# Reshaping a nanobody for DndE

The target is the bacterial DNA sulfur modification protein DndE: MRPPVEHVRVSTKGKEILIKIKRRTGLEHWNEVCRVALCHSLSNPTSPPKLERVSDSTIDIEWKTFAGQYQKEFAAMIMLRSKQHGININDREEIAQYFRSHLERGIVSLQTSKDVSSLFHYSQHFELKDNP

The binder starts as this 124-residue nanobody: EVQLVESGGGLVQPGGSLRLSCAASGRLSSIGAMGWYRQAPGKGRELVAGISLDGSTSGYADSVKGRFTISRDNAKNTLYLQMNSLRPEDTAVYYCAFSRLPLFLLPFGGEGYWGQGTLVTVSS

Modelled complex:
């Protein structure tokens, strides 16, 4: 399945927030915090607000690095939510903007979360298994 | 709203077994996952096991794989955790949780509803 974006980008405002979260949690890498941020936004069933003019920061994460072992699963979830929220799933730019809106909403929501580092740790040590 | 009530905790010797239950009430969505978390004194909450609402997929933390089994009885709307070969390190308060996110996203967070917990103590 094709990723929603080839590179995960974050706004300048988003980067300022992520710096504070990284300092609070001790997480070393942008991909760690951004992954948790995306999941926070996805837990909200509503469509994220459409982003207006955003200035990109220097943060640039390849999809493979962002999604880790869950490349297909994250891509599938974004496509499912895009369809559910009326995004044109044949428009790659619209999908990319939808993904970006989720990420930026998630970054804002993490400002008050106390569980970020423990959630990331457990995501690295959890194995899925199909049931018969 | 969703309410979750855990039961089945207690004191057990190392090597023993316990079965935890979680009775869910209220409206569960058709999409989502349920899971068991635990919190030992002075530590953060740890995802132990999860299961998709349709039961097609389960997930386990490395620390419990092969020893714990998660299952769900859809007719009774009840989640179970069978814990075998218990170790002192498994001592914790165990929490049942429900999330509207698919199971593969549970490790990244997104739980929405929690029970009050049930204490499991593994000690000689």
């Amino acid at each position: 399945m094709r990723p929603p974006v080839e590179h995960v980008r974050v706004s300048t405002k988003g980067k300022e927030i992520l710096i504070k979260i990284k300092r609070r949690t001790g997480l070393e890498h942008w991909n760690e915090v951004c992954r948790v941020a995306l999941c926070h936004s996805l837990s909200n069933p509503t469509s994220p607000p459409k982003l207006e003019r955003v200035s990109d920061s220097t943060i640039d994460i390849e999809w493979k690095t962002f999604a880790g072992q869950y490349q297909k699963e994250f891509a599938a979830m974004i496509m499912l939510r895009s369809k559910q929220h009326g995004i044109n799933i044949n428009d790659r730019e619209e999908i990319a903007q939808y993904f970006r809106s989720h990420l930026e909403r998630g970054i804002v929501s993490l400002q008050t979360s106390k569980d970020v580092s423990s959630l990331f740790h457990y995501s690295q040590h959890f194995e899925l298994k199909d049931n018969p | 709203e969703v309410q979750l009530v855990e039961s089945g905790g207690g004191l057990v010797q190392p090597g023993g077994s316990l079965r935890l239950s979680c009775a869910a009430s209220g409206r569960l969505s058709s999409i989502g996952a349920m899971g068991w978390y635990r919190q030992a004194p002075g530590k953060g909450r740890e995802l132990v096991a999860g299961i998709s609402l349709d039961g097609s997929t389960s997930g386990y933390a490395d620390s419990v794989k092969g020893r714990f089994t998660i299952s769900r009885d859809n007719a009774k709307n009840t989640l179970y955790l069978q814990m075998n070969s218990l170790r002192p390190e498994d001592t914790a308060v165990y929490y049942c949780a429900f999330s509207r996110l698919p199971l593969f996203l549970l490790p990244f967070g997104g739980e929405g509803y929690w029970g009050q917990g049930t204490l499991v103590t593994v000690s000689s």

The site on DndE combines helical residues, including Cys39, Ser43, Phe74 and Met77, with loop residues, notably Tyr70 and the stretch from Phe120 to Pro132. Numbering runs sequentially along each chain, not by an antibody scheme.

All structures and effects on binding here are computed, not measured. Each round changes the parent sequence, the best design so far.

## Round 1: G112N

Gly112 lies in the binder's CDR3 and has no contacts to assign, since the starting nanobody cannot be placed reliably on DndE. Given G112N, the model expects greatly improved binding, and this becomes the parent sequence.

Asn112 makes no consistent target contact, so contacts don't explain the gain. Replacing flexible glycine may favor a useful loop shape.

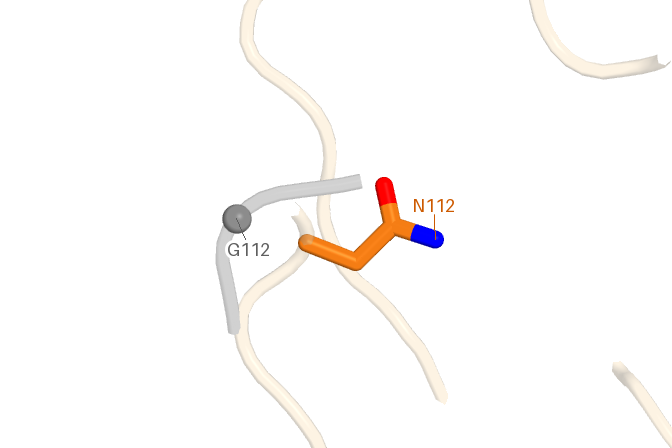
G112N, with the old binder overlaid on the new pose and no target residue near enough to draw; close-ups show old side chains in gray, new ones in orange and target residues in blue. Here and below, any dashes link polar atoms that lie close in one sampled model; the text goes by what most predictions agree on, which may be fewer bonds.

## Round 2: S58Y/G59L/G109F

In CDR2, Ser58 pairs backbones with target Lys129 and hydrogen-bonds to Asn131, while Gly59 skims target residues 126–128. CDR3's Gly109 grazes target Ser43. These changes make a far poorer predicted binder, and the parent stays.

No reliable pose emerges. Bulk at either glycine could crowd the interface, but the three effects cannot be separated.

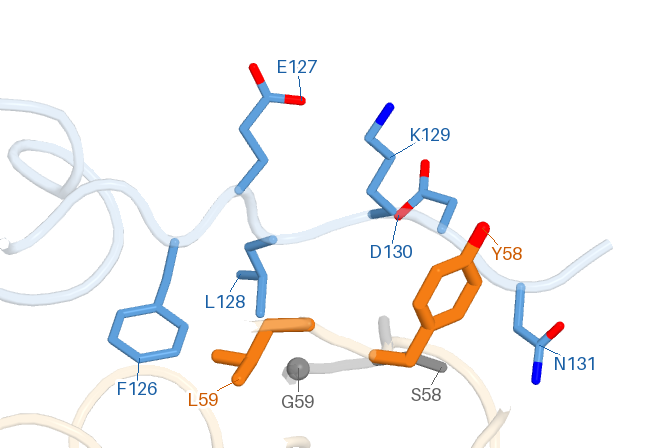
S58Y and G59L beside target residues Phe126 through Asn131.

## Round 3: L101V/P107I

In CDR3, Leu101 rests against target Ser43, and Pro107 against Tyr122 and Phe126. The variant is predicted to bind less avidly than the parent and is dropped.

Val101 only brushes the target. Ile107 keeps Phe126 but trades Tyr122 for Ser123, and binder Thr57 gains target Leu128. Valine's shorter reach or the loss of proline's rigidity may be responsible.

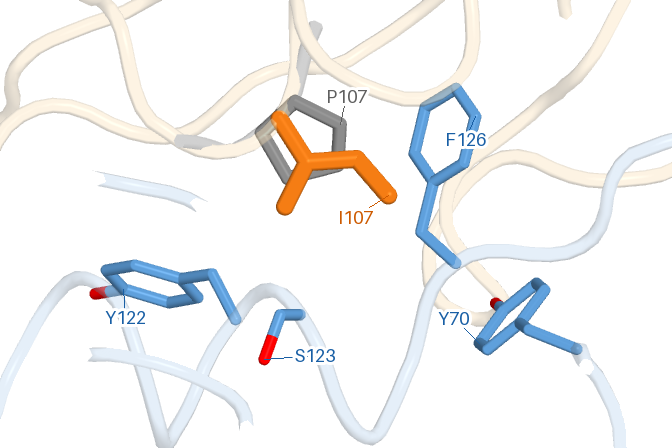
P107I with target Tyr70, Tyr122, Ser123 and Phe126.

## Round 4: G50L/L101P

CDR2's Gly50 lightly touches target Phe126, and Leu101 leans on target Ser43. The model expects sharply diminished binding, so the parent stands.

The placement becomes uncertain. Leucine may not fit at 50, or proline may distort CDR3.

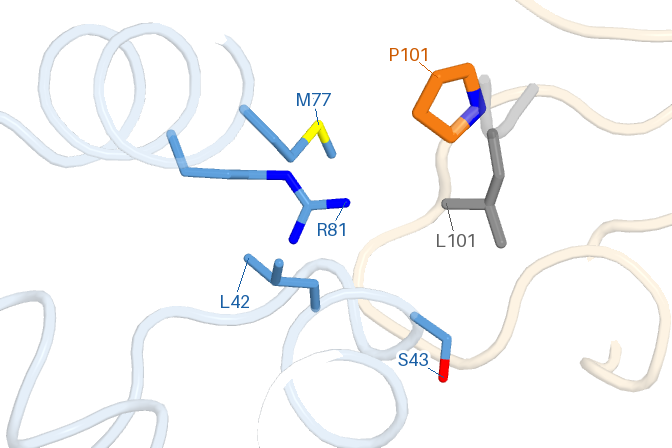
L101P overlaid on the parent's pose, near target Leu42, Ser43, Met77 and Arg81.

## Round 5: F108Q

CDR3's Phe108 sits against target Val36, Cys39 and Ser123. F108Q makes the nanobody a much poorer binder in the prediction and is discarded.

This change alone removes the dependable pose. Polar glutamine is probably a poor substitute for a greasy ring on this largely nonpolar patch.

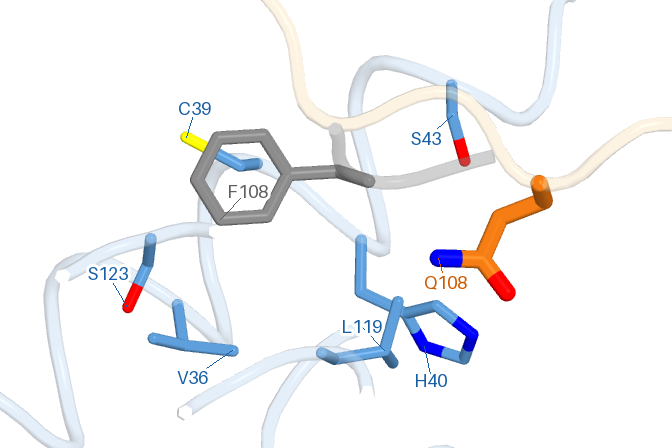
F108Q overlaid on the parent's pose, near target Val36, Cys39 and Ser123.

## Round 6: S58D/F108I

Ser58 bonds to target Lys129 and Asn131, while Phe108 covers target Val36, Cys39 and Ser123. The variant is predicted to bind less avidly, and the parent remains.

Asp58 keeps the backbone pairing but loses the Asn131 bond. Ile108 meets target Arg35, Val36, Cys39, Phe74 and Tyr122. Binder Thr57 and Leu101 gain contacts, while Leu105 and Pro107 lose some. Unlike glutamine, isoleucine preserves a pose, suggesting that nonpolar character matters at 108, though either change could cause the decline.

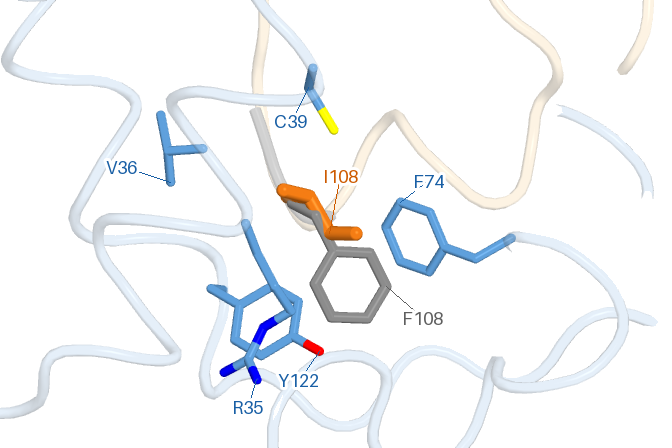
F108I, with the old binder overlaid on the new pose, among target Arg35, Val36, Cys39, Phe74 and Tyr122.

## Round 7: G50N/L103M

Gly50 skims target Phe126, and CDR3's Leu103 nestles against Phe126 and Leu128. Modelled binding is greatly diminished, and neither change is kept.

There is no trustworthy pose. Both replacements of Gly50 have ended this way, hinting at limited room, but neither was tested alone.

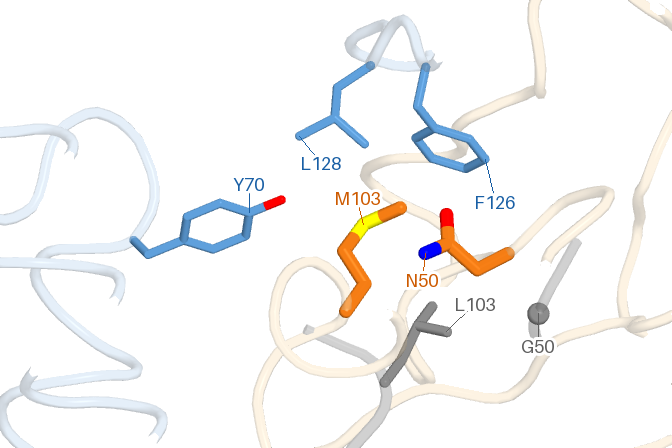
L103M and G50N near target Tyr70, Phe126 and Leu128.

## Round 8: G59S/P107E

Gly59 lies lightly along target residues 126–128, and Pro107 presses against target Tyr122 and Phe126. The pair makes a far poorer predicted binder, so the parent holds.

The model cannot settle on a placement. Glutamate puts a charge against aromatic rings and removes proline's constraint, a plausible cause that is not isolated from G59S.

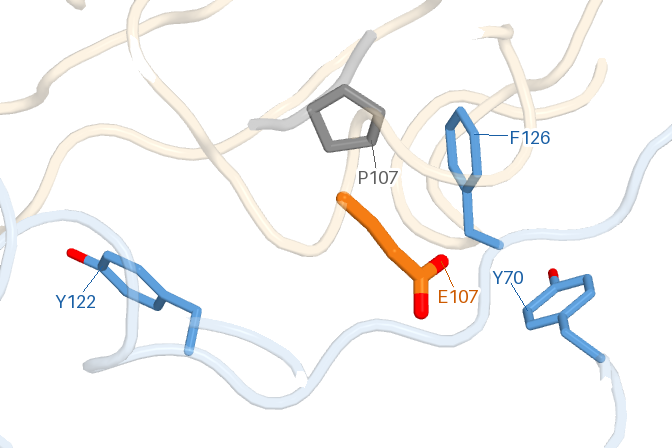
P107E beside target Tyr70, Tyr122 and Phe126.

## Round 9: T57R/P107I

CDR2's Thr57 brushes target residues 128–131, while Pro107 contacts target Tyr122 and Phe126. This variant is expected to bind less avidly and is set aside.

Arg57 forms salt bridges with target Glu73 and Asp130 and rests on Leu128, and binder Phe104 gains target Cys39. Ile107, however, keeps only Tyr122. Both P107I variants lose an aromatic partner, which may outweigh the new salt bridges here.

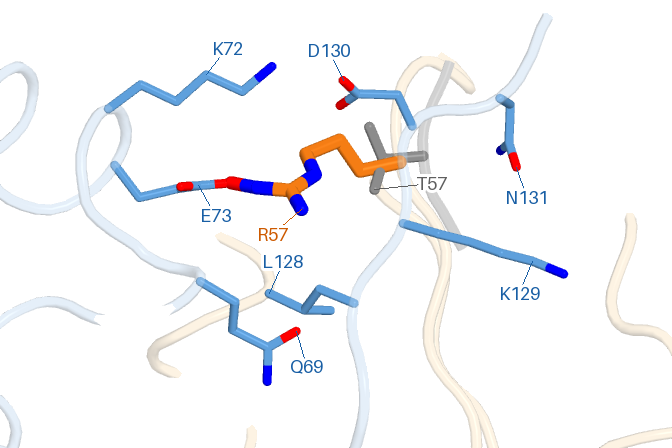
T57R with target Glu73, Leu128, Lys129, Asp130 and Asn131.

## Round 10: G55T/S58F/L105A

CDR2's Gly55 makes a backbone hydrogen bond to target Asn131, and Ser58 bonds to Lys129 and Asn131. CDR3's Leu105 lies against target Cys39, Leu42 and Met77. The model expects greatly improved binding, and all three changes enter the parent sequence.

The pose shifts. Thr55 keeps its bond, and Phe58 retains the backbone pairing while spreading across target Lys129, Asp130 and Asn131. Ala105 just grazes Cys39, which binder Leu101 now contacts. Binder Leu47 and Thr57 also gain contacts, while Pro107 and Phe108 give up target Tyr122 and Ser123, respectively. A broader CDR2 surface and less bulk in CDR3 may together allow a better fit.

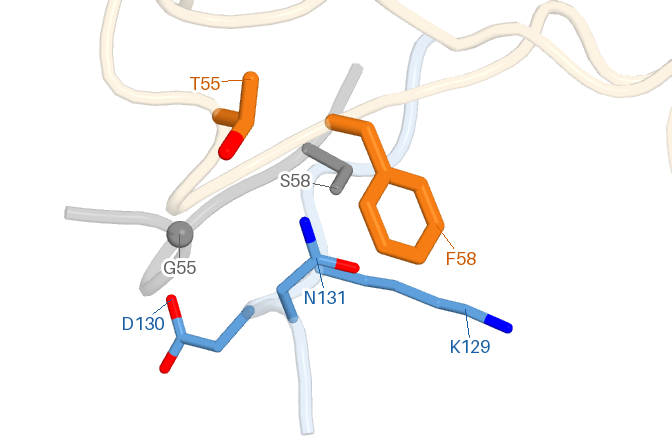
S58F and G55T beside target Lys129, Asp130 and Asn131.

## Round 11: F58Y/G59S

Phe58 lies along target residues 129–131, and Gly59 skims residues 126–128. Together, the changes make a better predicted binder, which becomes the parent.

Tyr58 keeps phenylalanine's contacts. Ser59 meets target Phe126 and hydrogen-bonds to the Glu127 backbone, so a small polar side chain seems to suit this spot, though it is not tested alone. Binder Gly110 and Asn112 gain hydrogen bonds to target Ser43, while Glu111 loses one, and Thr55 and Ser56 lose backbone bonds to target Asn131.

Both new residues appeared in rejected variants, in rounds 2 and 8, so their companions or the earlier parent probably explain those results.

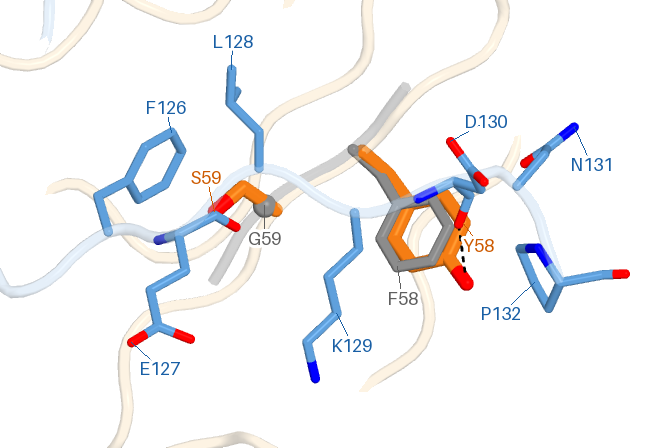
F58Y and G59S along target residues Phe126 through Pro132.

## Round 12: L106F/G109R/G110D

In CDR3, Leu106 grazes target His121, and Gly109 brushes Cys39, His40, Leu119 and His121. Gly110's backbone hydrogen-bonds to target His40 and Ser43. The variant is predicted to bind far less avidly and is rejected.

No convincing pose remains. The glycines may let the loop approach the helix closely, in a way that larger, charged residues cannot.

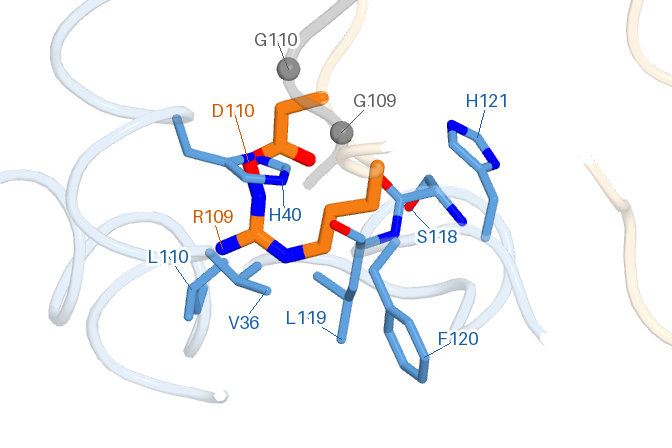
G109R and G110D overlaid on the parent's pose, near target Val36, His40, Leu119 and His121.

## Round 13: L106Q/G109Y

Leu106 and Gly109 make only glancing contacts, both reaching target His121. The model expects sharply diminished binding, leaving the parent in place.

Gln106 skims target Tyr122, while Tyr109 lies against Cys39, His40, Ser43 and Leu119 and hydrogen-bonds to His40. But the pose shifts: binder Gly110 and Asn112 lose their bonds to target Ser43, and Asp62 loses target His125. The ring may win local contacts by displacing its neighbors.

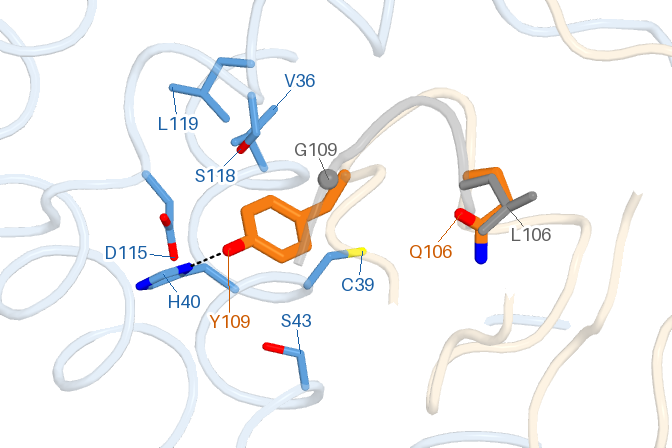
G109Y and L106Q with target Val36, Cys39, His40, Ser43 and Leu119.

## Round 14: F104I

CDR3's Phe104 is cradled by target Tyr70, Glu73, Phe74 and Met77. F104I makes a much poorer predicted binder and is not retained.

The model loses confidence in the pose. Isoleucine is also hydrophobic, so this pocket seems to need the size or flat shape of a ring.

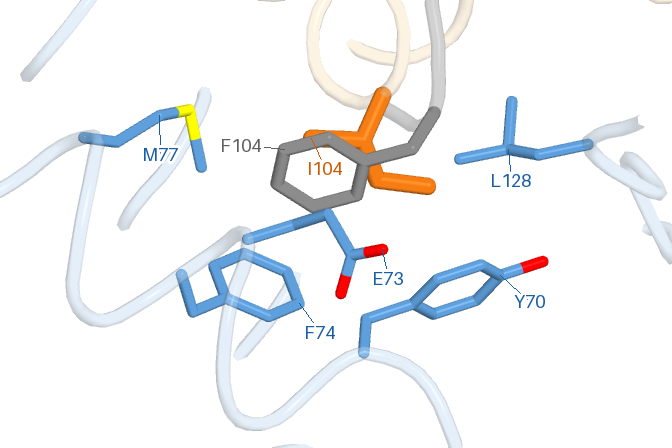
F104I among target Tyr70, Glu73, Phe74, Met77 and Leu128.

## Round 15: R100L/F104I

CDR3's Arg100 lightly touches target Ser43 and Pro45, while Phe104 occupies its pocket. The variant is expected to bind far less avidly, and the parent stays.

Again there is no reliable placement. F104I does that alone, so we learn only that R100L does not rescue it.

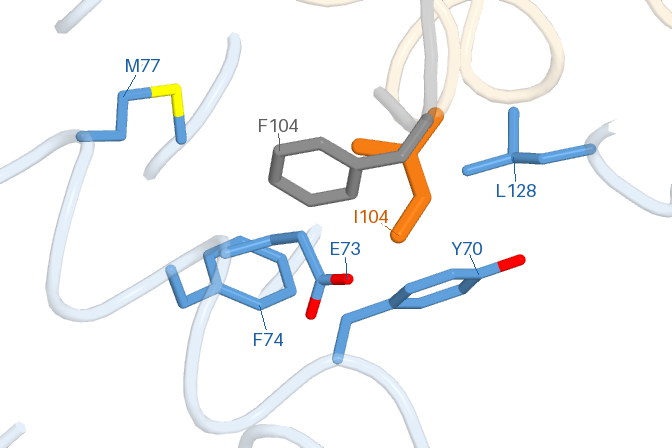
F104I overlaid on the parent's pose, near target Tyr70, Glu73, Phe74 and Met77.

## Round 16: P102S/L103P/F104P

Binder Pro102 rests on target Met77, Leu103 on Leu128, and Phe104 between Tyr70, Glu73, Phe74 and Met77. Predicted binding is greatly diminished, and the changes are dropped.

The pose is unresolved. Relocating prolines probably reshapes CDR3, on top of removing the ring at 104.

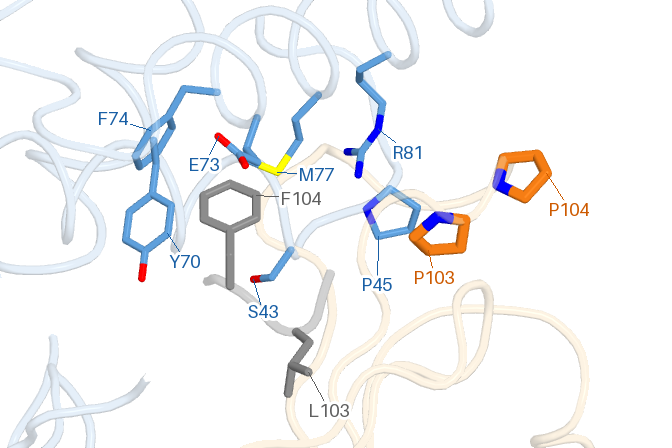
F104P and L103P overlaid on the parent's pose, near target Tyr70, Glu73, Phe74 and Met77.

## Round 17: F104L

Phe104 contacts target Tyr70, Glu73, Phe74 and Met77. F104L makes a far poorer binder in the prediction, so the parent stands.

The nanobody adopts a different pose, with Leu104 against target Arg35, Val36, Cys39, Tyr70, Ser123 and Phe126. Like isoleucine, leucine seems unable to anchor the original arrangement.

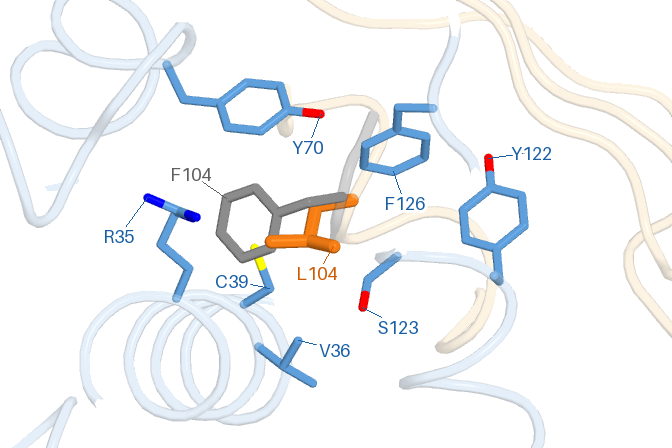
F104L, with the old binder overlaid on the new pose, near target Arg35, Val36, Cys39, Tyr70, Ser123 and Phe126.

## What DndE wants from a binder

The best design comes from round 11 and carries G55T/S58Y/G59S/L105A/G112N: EVQLVESGGGLVQPGGSLRLSCAASGRLSSIGAMGWYRQAPGKGRELVAGISLDTSTYSYADSVKGRFTISRDNAKNTLYLQMNSLRPEDTAVYYCAFSRLPLFALPFGGENYWGQGTLVTVSS

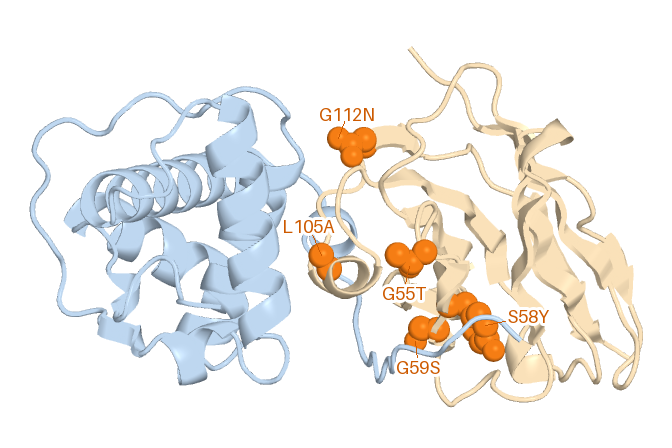
The final complex, with DndE in pale blue, the nanobody in pale orange and side chains that differ from the start as orange spheres.

Its interface is modelled with confidence, and its predicted binding far exceeds that of the start.

The predictions favor a hydrophobic CDR3. The clearest needs are binder Phe104 in the pocket of target Tyr70, Glu73, Phe74 and Met77, and a nonpolar residue at 108, where phenylalanine meets target Arg35, Cys39, Tyr70 and Phe74. Binder Leu101, Pro102, Leu103 and Pro107 extend this surface. Asparagine is favored over glycine at 112 and ends up bonding to the backbone of target Ser43.

In CDR2, the predictions favor an aromatic residue at 58 along target residues 129–131 and serine at 59 beside target Phe126 and Glu127. These gains came in combinations, as did Thr55 and Ala105. The framework helps too: binder Tyr37 and Trp114 contact target His121, Leu47 meets Phe126, and Lys65 forms a salt bridge with Glu127.

The predictions argue against aliphatic replacements at 104 and glutamine at 108. With less certainty, since the changes were bundled, they disfavor replacing Leu101 or Pro107 and enlarging Gly50, Gly109 or Gly110. Extra contacts at one position seem to be worth little if they unseat the rest of the interface.